# Editing a minibinder against a glutamine amidotransferase domain-containing protein

The target was a glutamine amidotransferase domain-containing protein from Alphaproteobacteria.

Target sequence: MAAVSRVGPVRSGPHTSTRLHRRRGTCRAFSGPPARARVPAFLPQAEGHYAGMPGKALLVIQMDKARDDRVSAWLTRHGYELDYRFAAHGDALPDPATADHELAVVYGGPQSANETDEKPYLQDEIEFIRGWCDRERPLLGLCLGAQLLGKAYGGQVGPHPDGLNEIGYADIAPTMAGRELIPEPMRVFHWHTEGVETPPDGERLAEGAVFPNQAFRLGAHAYGLQFHPETTVEIFSNWIQEAGHMLEWPGAQPKDAIFADAKQYDPKLAQWLDGFMQRWLGER

Starting binder sequence: SEREQQELAVAGGATLLLVSIATGGDKEAVKAEKEKILKETDFSPKARALFERLAERLLERIEERQ

In silico complex, binder last:
């Protein structure tokens, strides 16, 4: 949810400690191997070092957002060229059969995955995801992106039966299948009002107390994460500024508690995401 | 703020059950933890009902695993 700033696409500068700021207006939504054959043999990229090996990363965004979230920053740091597609604004999604991208990330946004009649581009994204993942091409869905992934494979998307939301920090716990990725319970940032079932052929990797499905995979190539490991404190601070009324919704965490939890848990979540990206896209 | 405190208590109780399940608690151990939480927490009637529904769904997930 949550609109957030916008952004320059490609070469972001180094992540200096910034003070802010960016603002904007408005609002949301807020993670394995093989397909590794398509990801080049890897080293962390220093510019000019051997490689140029990683090719393009497709980033499907659902809202005008900051282009310096942790996933995009990781990809840039590792030499990927970022190809942003904003389907709500009419950008075409590439053909999954012929696209030369090494991976796709489908980001969160304020939409419901069920709004396909009102927002036909969501159906286009679902069909893209199906074609991409049927070909075992690497995909990461974040928040709405995880819901679209689940829906593409038969998982139902909908609100909590008691009308609860997850906005702020909440614990997730690994399943047996998820323990290599999430070795122990961890407290992670959320901003969502709907959840998604684990699709029939999927494998749940993490659970929550309110929304049961917090992370799942389809095969070894595609992951859906209901939480927001990509969202920095600066990014969700803007979401709170633009959509703070949502903090009054059932289940939402109070603002001061969110920032208190961020002091303790945001660095751990950032570290977790770095390891996740390495496992998903790295050799090993 | 009273509602916020009751919601935090519900979330905290549900988290304890989630962690018990994740660390290998069987259905009986999780039921015992649920009853302990109900005894030791001063839930309002609405918060108690919500916690019990969340707990029931968590217990159902144990059955699905077995």
């Amino acid at each position: 949810m949550a609109a957030v700033s916008r952004v320059g696409p490609v070469r972001s500068g180094p992540h200096t400690s910034t003070r802010l700021h960016r603002r904007r207006g408005t609002c949301r939504a807020f993670s394995g191997p093989p397909a590794r054959a398509r990801v080049p043999a890897f080293l962390p990229q220093a510019e000019g070092h051997y490689a140029g090996m990683p090719g393009k990363a497709l980033l499907v965004i659902q809202m005008d957002k900051a282009r310096d979230d942790r996933v995009s920053a990781w990809l840039t740091r590792h030499g990927y060229e970022l190809d942003y597609r904003f389907a709500a604004h009419g950008d075409a999604l590439p053909d999954p059969a012929t696209a030369d991208h090494e991976l796709a990330v489908v980001y969160g946004g304020p939409q419901s995955a069920n709004e396909t009649d009102e927002k036909p581009y969501l159906q286009d994204e679902i069909e893209f995801i199906r074609g991409w993942c049927d070909r075992e091409r690497p995909l990461l869905g974040l928040c709405l992106g995880a819901q679209l992934l689940g829906k593409a494979y038969g998982g139902q998307v909908g609100p909590h039966p008691d009308g609860l939301n997850e906005i702020g920090y909440a614990d997730i716990a690994p399943t047996m299948a998820g323990r290599e990725l999430i070795p122990e319970p961890m407290r992670v940032f959320h901003w969502h009002t709907e959840g998604v079932e684990t699709p029939p052929d999927g494998e749940r990797l993490a659970e929550g107390a309110v929304f049961p499905n917090q992370a799942f995979r389809l095969g070894a190539h595609a992951y859906g994460l209901q939480f927001h490991p990509e969202t920095t404190v600066e990014i969700f601070s803007n979401w709170i500024q633009e959509a703070g009324h949502m903090l009054e919704w059932p289940g939402a965490q109070p603002k001061d508690a969110i920032f208190a939890d961020a002091k303790q848990y945001d660095p751990k979540l950032a570290q977790w995401l770095d390891g996740f990206m390495q496992r998903w896209l790295g050799e090993r | 703020s009273e509602r916020e405190q009751q919601e935090l208590a519900v979330a905290g109780g549900a988290t304890l059950l989630l962690v018990s399940i994740a660390t290998g608690g069987d259905k009986e151990a999780v039921k015992a933890e649920k009853e302990k939480i109900l005894k030791e927490t001063d839930f309002s009637p609405k918060a108690r009902a919500l916690f019990e529904r969340l707990a029931e769904r968590l217990l159902e997930r144990i059955e699905e695993r077995q």

All structures and binding effects described here were inferred by computation, and none was measured.

## Candidate 1: R65Y

R65Y was predicted to be neutral. In the starting design, R65 on the binder's third helix formed a salt bridge with target E207. Tyrosine instead rested against E207 and hydrogen-bonded to both it and target R204. The new interactions may have roughly repaid the lost charge pairing. The starting design remained the running best.

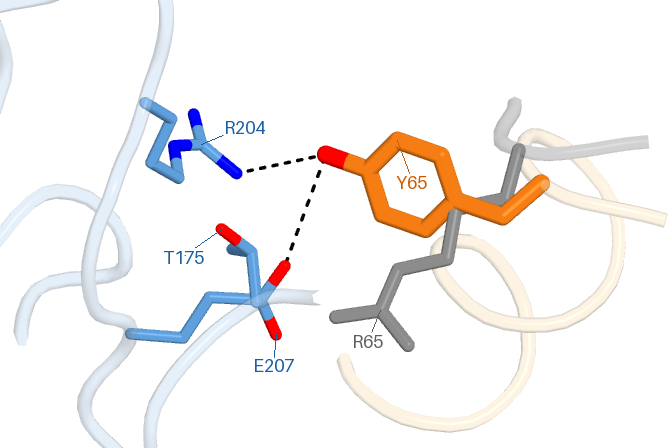
R65Y near target T175, R204 and E207, with the old side chain in gray, the new one in orange and target residues in blue. Throughout, dashed lines are the polar contacts of just the one model drawn; the text follows the consensus of the predictions, so the two can differ.

## Candidate 2: L54Y

With L54Y, the design was far less likely to bind, by the model. Binder L54, also on helix 3, had made a hydrophobic contact with target L164. The tyrosine variant could not be placed reliably on the target, so its contacts were unknown. A larger, stiffer ring with a polar tip may have fitted poorly where two leucines had met. L54 stayed.

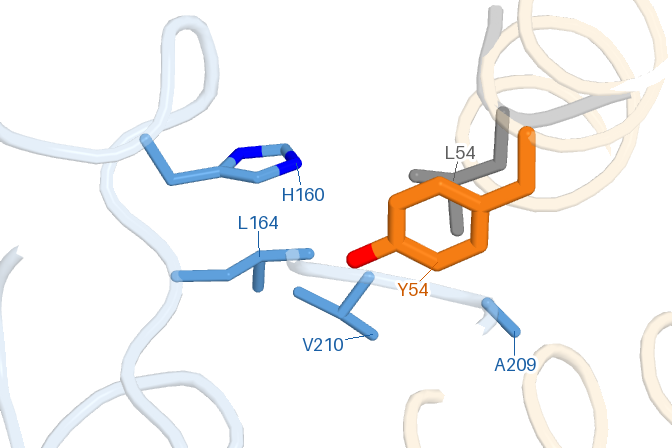
L54Y overlaid on the earlier design's pose, beside target H160, L164, A209 and V210.

## Candidate 3: E7R

E7R was predicted to stabilize the complex. The glutamate, on binder helix 1, had only grazed target P250 and G251. Arginine hydrogen-bonded to the backbone of target L247 and A252, and binder L8 gained a contact with target P254. Backbone carbonyls accept hydrogen bonds, which arginine can donate and a charged glutamate cannot, and this probably explained the gain. The candidate became the running best.

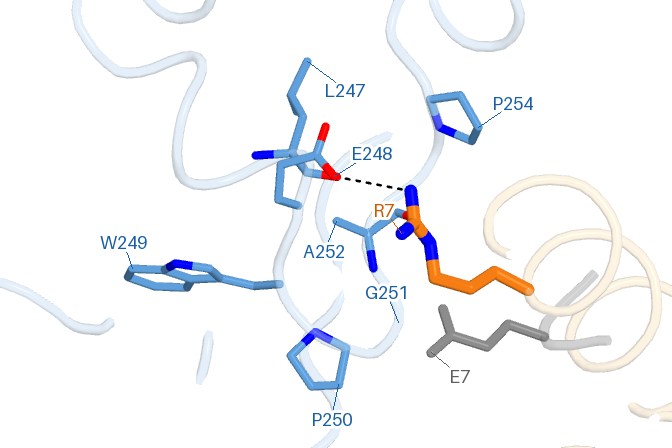
E7R alongside the target stretch from L247 to A252, and P254.

## Candidate 4: R61Y

The model rated R61Y strongly deleterious. On helix 3, binder R61 had lain against target P212 and hydrogen-bonded to the backbone of G208, although it sat near the like-charged target R204. Tyrosine kept only the proline contact. The backbone hydrogen bond was apparently worth more than any relief from charge repulsion, and R61 was retained.

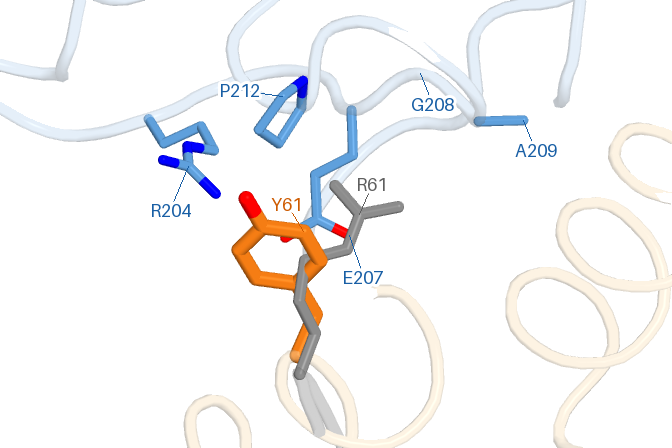
R61Y among target R204, E207, G208, A209 and P212.

## Candidate 5: G13A

G13A was predicted to destabilize the complex greatly. Neither residue at this helix 1 position touched the target consistently, but contacts changed elsewhere. Binder E4 moved from target P254 to E248, binder R7 gained a contact with P250 while losing its hydrogen bond to A252, and binder L18 lost target D171. The added methyl may have altered how the helix sat, though no direct contact explained the penalty. The edit was dropped.

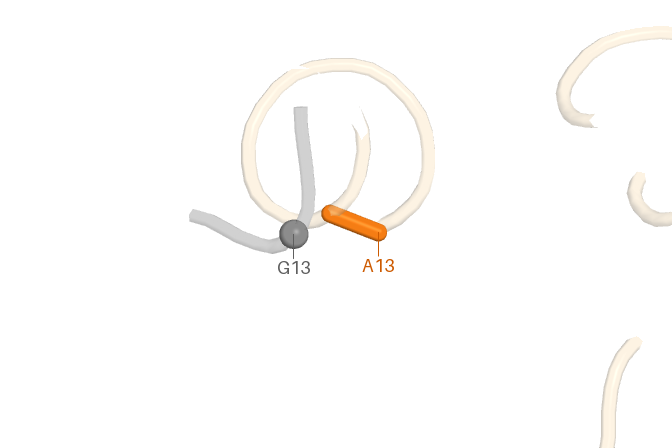
G13A on the binder, with no target residue close enough to be drawn.

## Candidate 6: A22I

A22I made binding less likely in the model. The alanine, on binder helix 1, had formed a backbone hydrogen bond with target R179, whereas isoleucine leaned on target A173. Binder L18 also lost its contacts with target D171 and I172, and binder R61 no longer sat near target R204. The branched side chain may have gained its own contact by displacing more useful ones. A22 was kept.

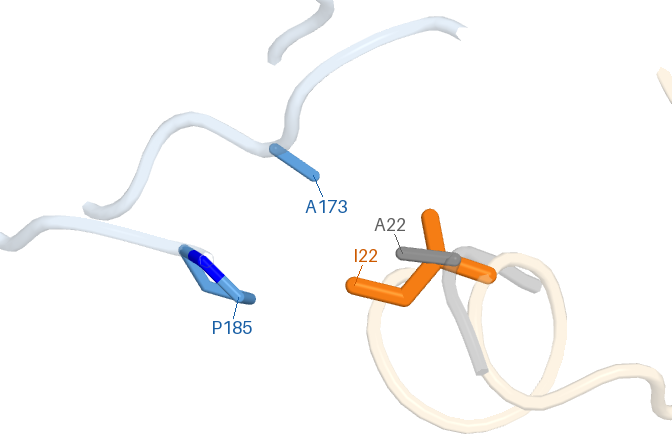
A22I next to target A173 and P185.

## Candidate 7: L18A

L18A was predicted to be highly deleterious. From helix 1, binder L18 had covered two target segments, D171 to A173 and E207 to A209. With alanine, the model found no dependable binding arrangement. A single methyl was probably too small to span that surface, and the running best did not change.

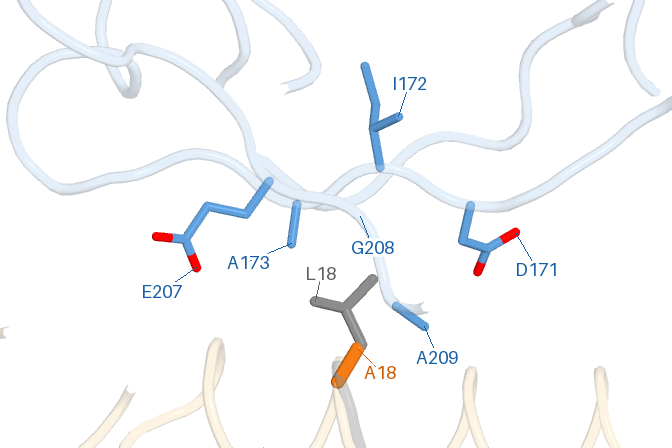
L18A superimposed on the earlier design's pose, with target D171 to A173 and E207 to A209.

## Candidate 8: I21A

The prediction for I21A was beneficial. Neither isoleucine nor alanine at this helix 1 position had a persistent target contact, so the contacts did not explain the gain. Alanine's greater preference for helices was one possible contributor. The edit joined E7R in the running best.

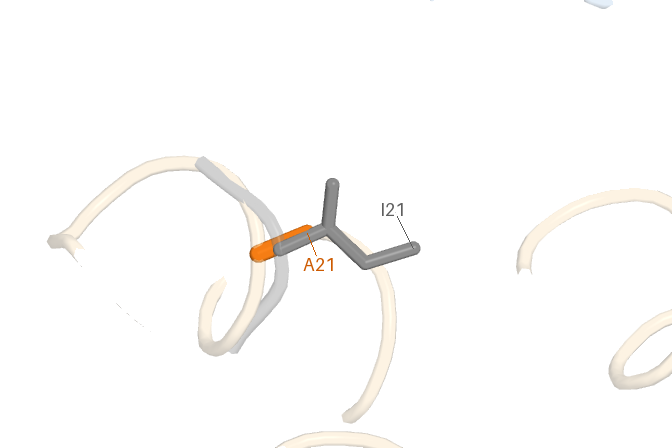
I21A on the binder, with no target residue within drawing distance.

## Candidate 9: G13A

On the E7R+I21A background, G13A was again predicted to be deleterious, plainly though less severely. Position 13 still had no lasting contact with the target. As before, binder E4 lost target P254 and binder L18 lost target D171. The repeated losses suggested an indirect effect on the seating of helix 1, and glycine stayed.

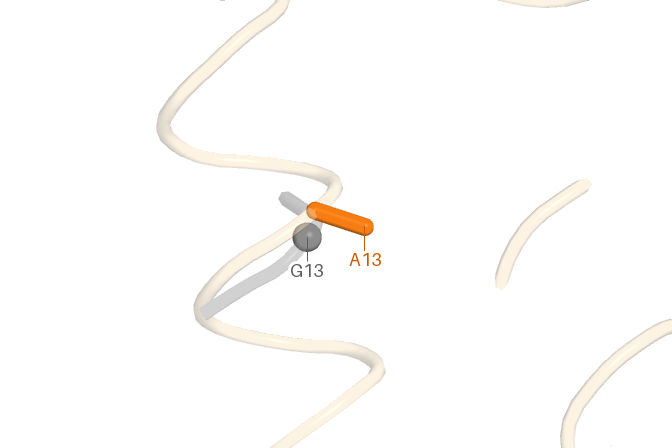
G13A in the binder carrying E7R+I21A, with no target residue near enough to show.

## Candidate 10: L18R

L18R was predicted to stabilize the complex. In place of leucine's broad coverage, arginine formed a salt bridge with target D171 and lay against both D171 and P185. The binder shifted its pose. Its R3 gained a hydrogen bond to the backbone of target E248, its Q6 met P250, and its R7 met P254. Binder E4, T15 and A22 lost their respective contacts with target P254, D171 and R179.

Unlike alanine, arginine offered a long side chain for packing and a charge complementary to aspartate, although the benefit may have come from the whole rearrangement. The running best became E7R+I21A+L18R.

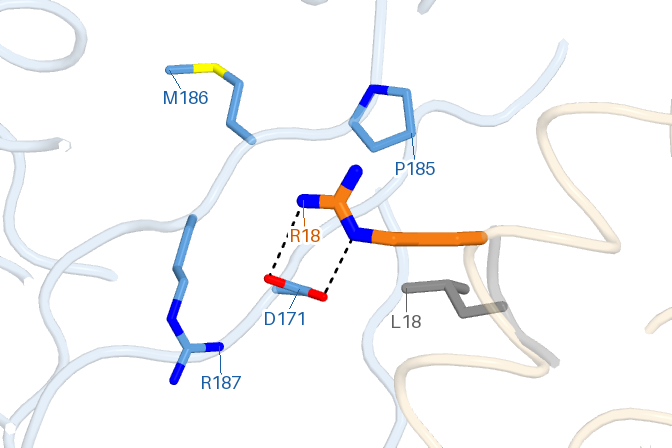
L18R with the old binder laid onto the new pose, near target D171, P185, M186 and R187.

## Candidate 11: L17R

By the model, L17R left the design far less likely to bind. In the shifted pose, L17 on binder helix 1 covered target D171, I172, A173, E207 and G208, much of the patch once held by L18. The arginine variant gave no trustworthy placement. Despite the two acidic residues, this patch seemed to need compact hydrophobic packing, and burying a charge there may have been costly. L17 remained.

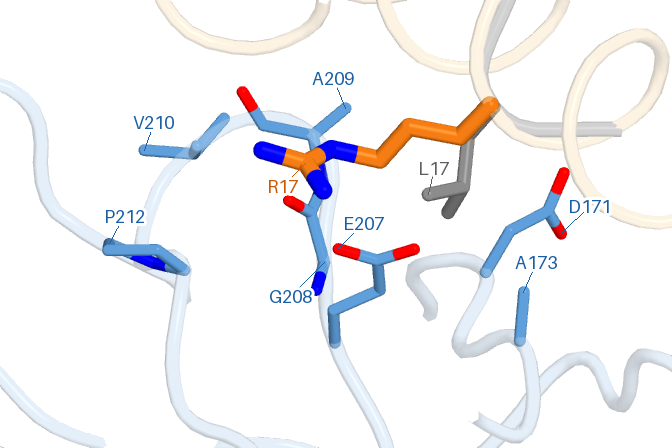
L17R overlaid on the earlier design's pose, facing target D171, A173, E207 to V210 and P212.

## Candidate 12: A21K

A21K was predicted to destabilize the complex. Binder A21 had come to touch target P185 in the new pose. Lysine instead contacted target A173, formed a salt bridge with E207 and hydrogen-bonded to the backbone of P174. However, binder A14 lost target D171, and binder L17 lost both D171 and I172. The added polar interactions apparently did not make up for the disturbed packing, so alanine was retained.

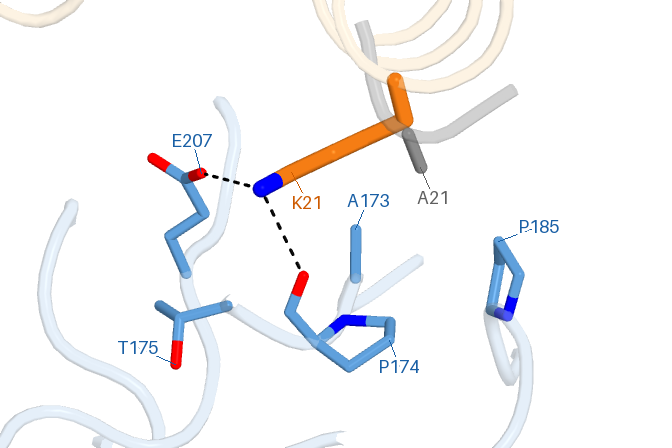
A21K with target A173, P174, T175, P185 and E207.

## Candidate 13: A14H

A14H came out neutral in the prediction. Alanine on binder helix 1 had touched only target D171. Histidine also reached A170 and A209, while binder R18 lost its contact with target P185. The site evidently had room for a ring, but the gains and loss may have cancelled. The edit was not carried forward.

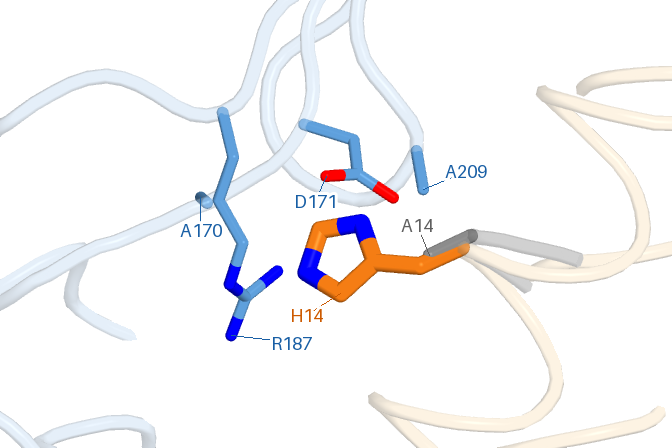
A14H beside target A170, D171, R187 and A209.

## Candidate 14: L50F

The model judged L50F deleterious. Both side chains at this helix 3 position rested on target D162 and L164. Binder R3 gained a hydrogen bond to the backbone of target L247, but binder R53 and R57 lost their packing against target D162 and P161, respectively. The larger ring may have held the helix slightly away from that loop. L50 stayed.

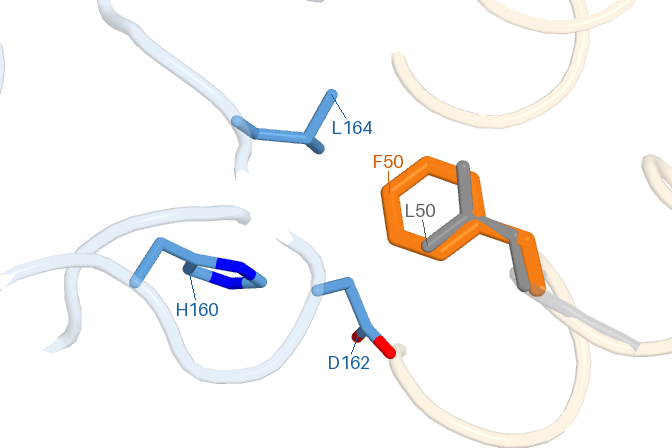
L50F against target H160, D162 and L164.

## The final design and what the target wanted

The overall best design was E7R+L18R+I21A, predicted to be far more likely to bind than the start, with a confidently modelled interface.

Final binder sequence: SEREQQRLAVAGGATLLRVSAATGGDKEAVKAEKEKILKETDFSPKARALFERLAERLLERIEERQ

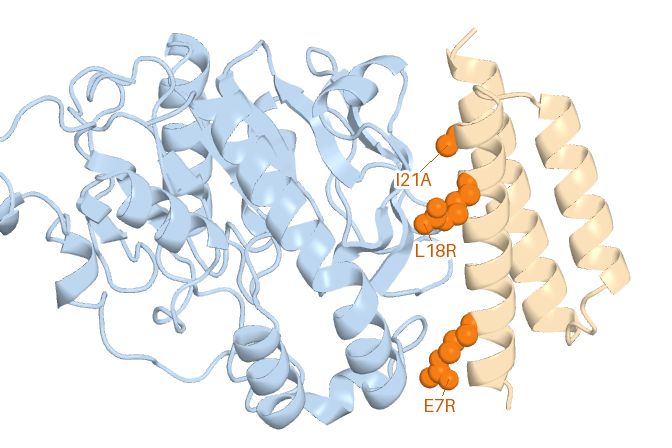
The whole final complex, with the target in pale blue, the binder in pale orange and the side chains that differ from the start as orange spheres.

On binder helix 1, the predictions favored arginine at position 7 to donate hydrogen bonds to the target backbone around A252, leucine at 17 to cover target D171 to A173, E207 and G208, and arginine at 18 to pair with target D171. They also preferred small residues nearby: glycine at 13 and alanine at 21 and 22.

On helix 3, they favored leucine over the aromatics tried at 50 and 54, near target L164, and arginine at 61 to reach the backbone of target G208 and, in the final pose, pair with E207. Binder R53 and R57 formed salt bridges with target D162 but were never edited. Position 65 tolerated tyrosine, much as position 14 on helix 1 tolerated histidine.

The changes to avoid, by the model, were trimming position 18 to alanine, putting arginine at 17, and adding bulk that cost neighboring residues their packing, even when the new side chain made attractive contacts of its own.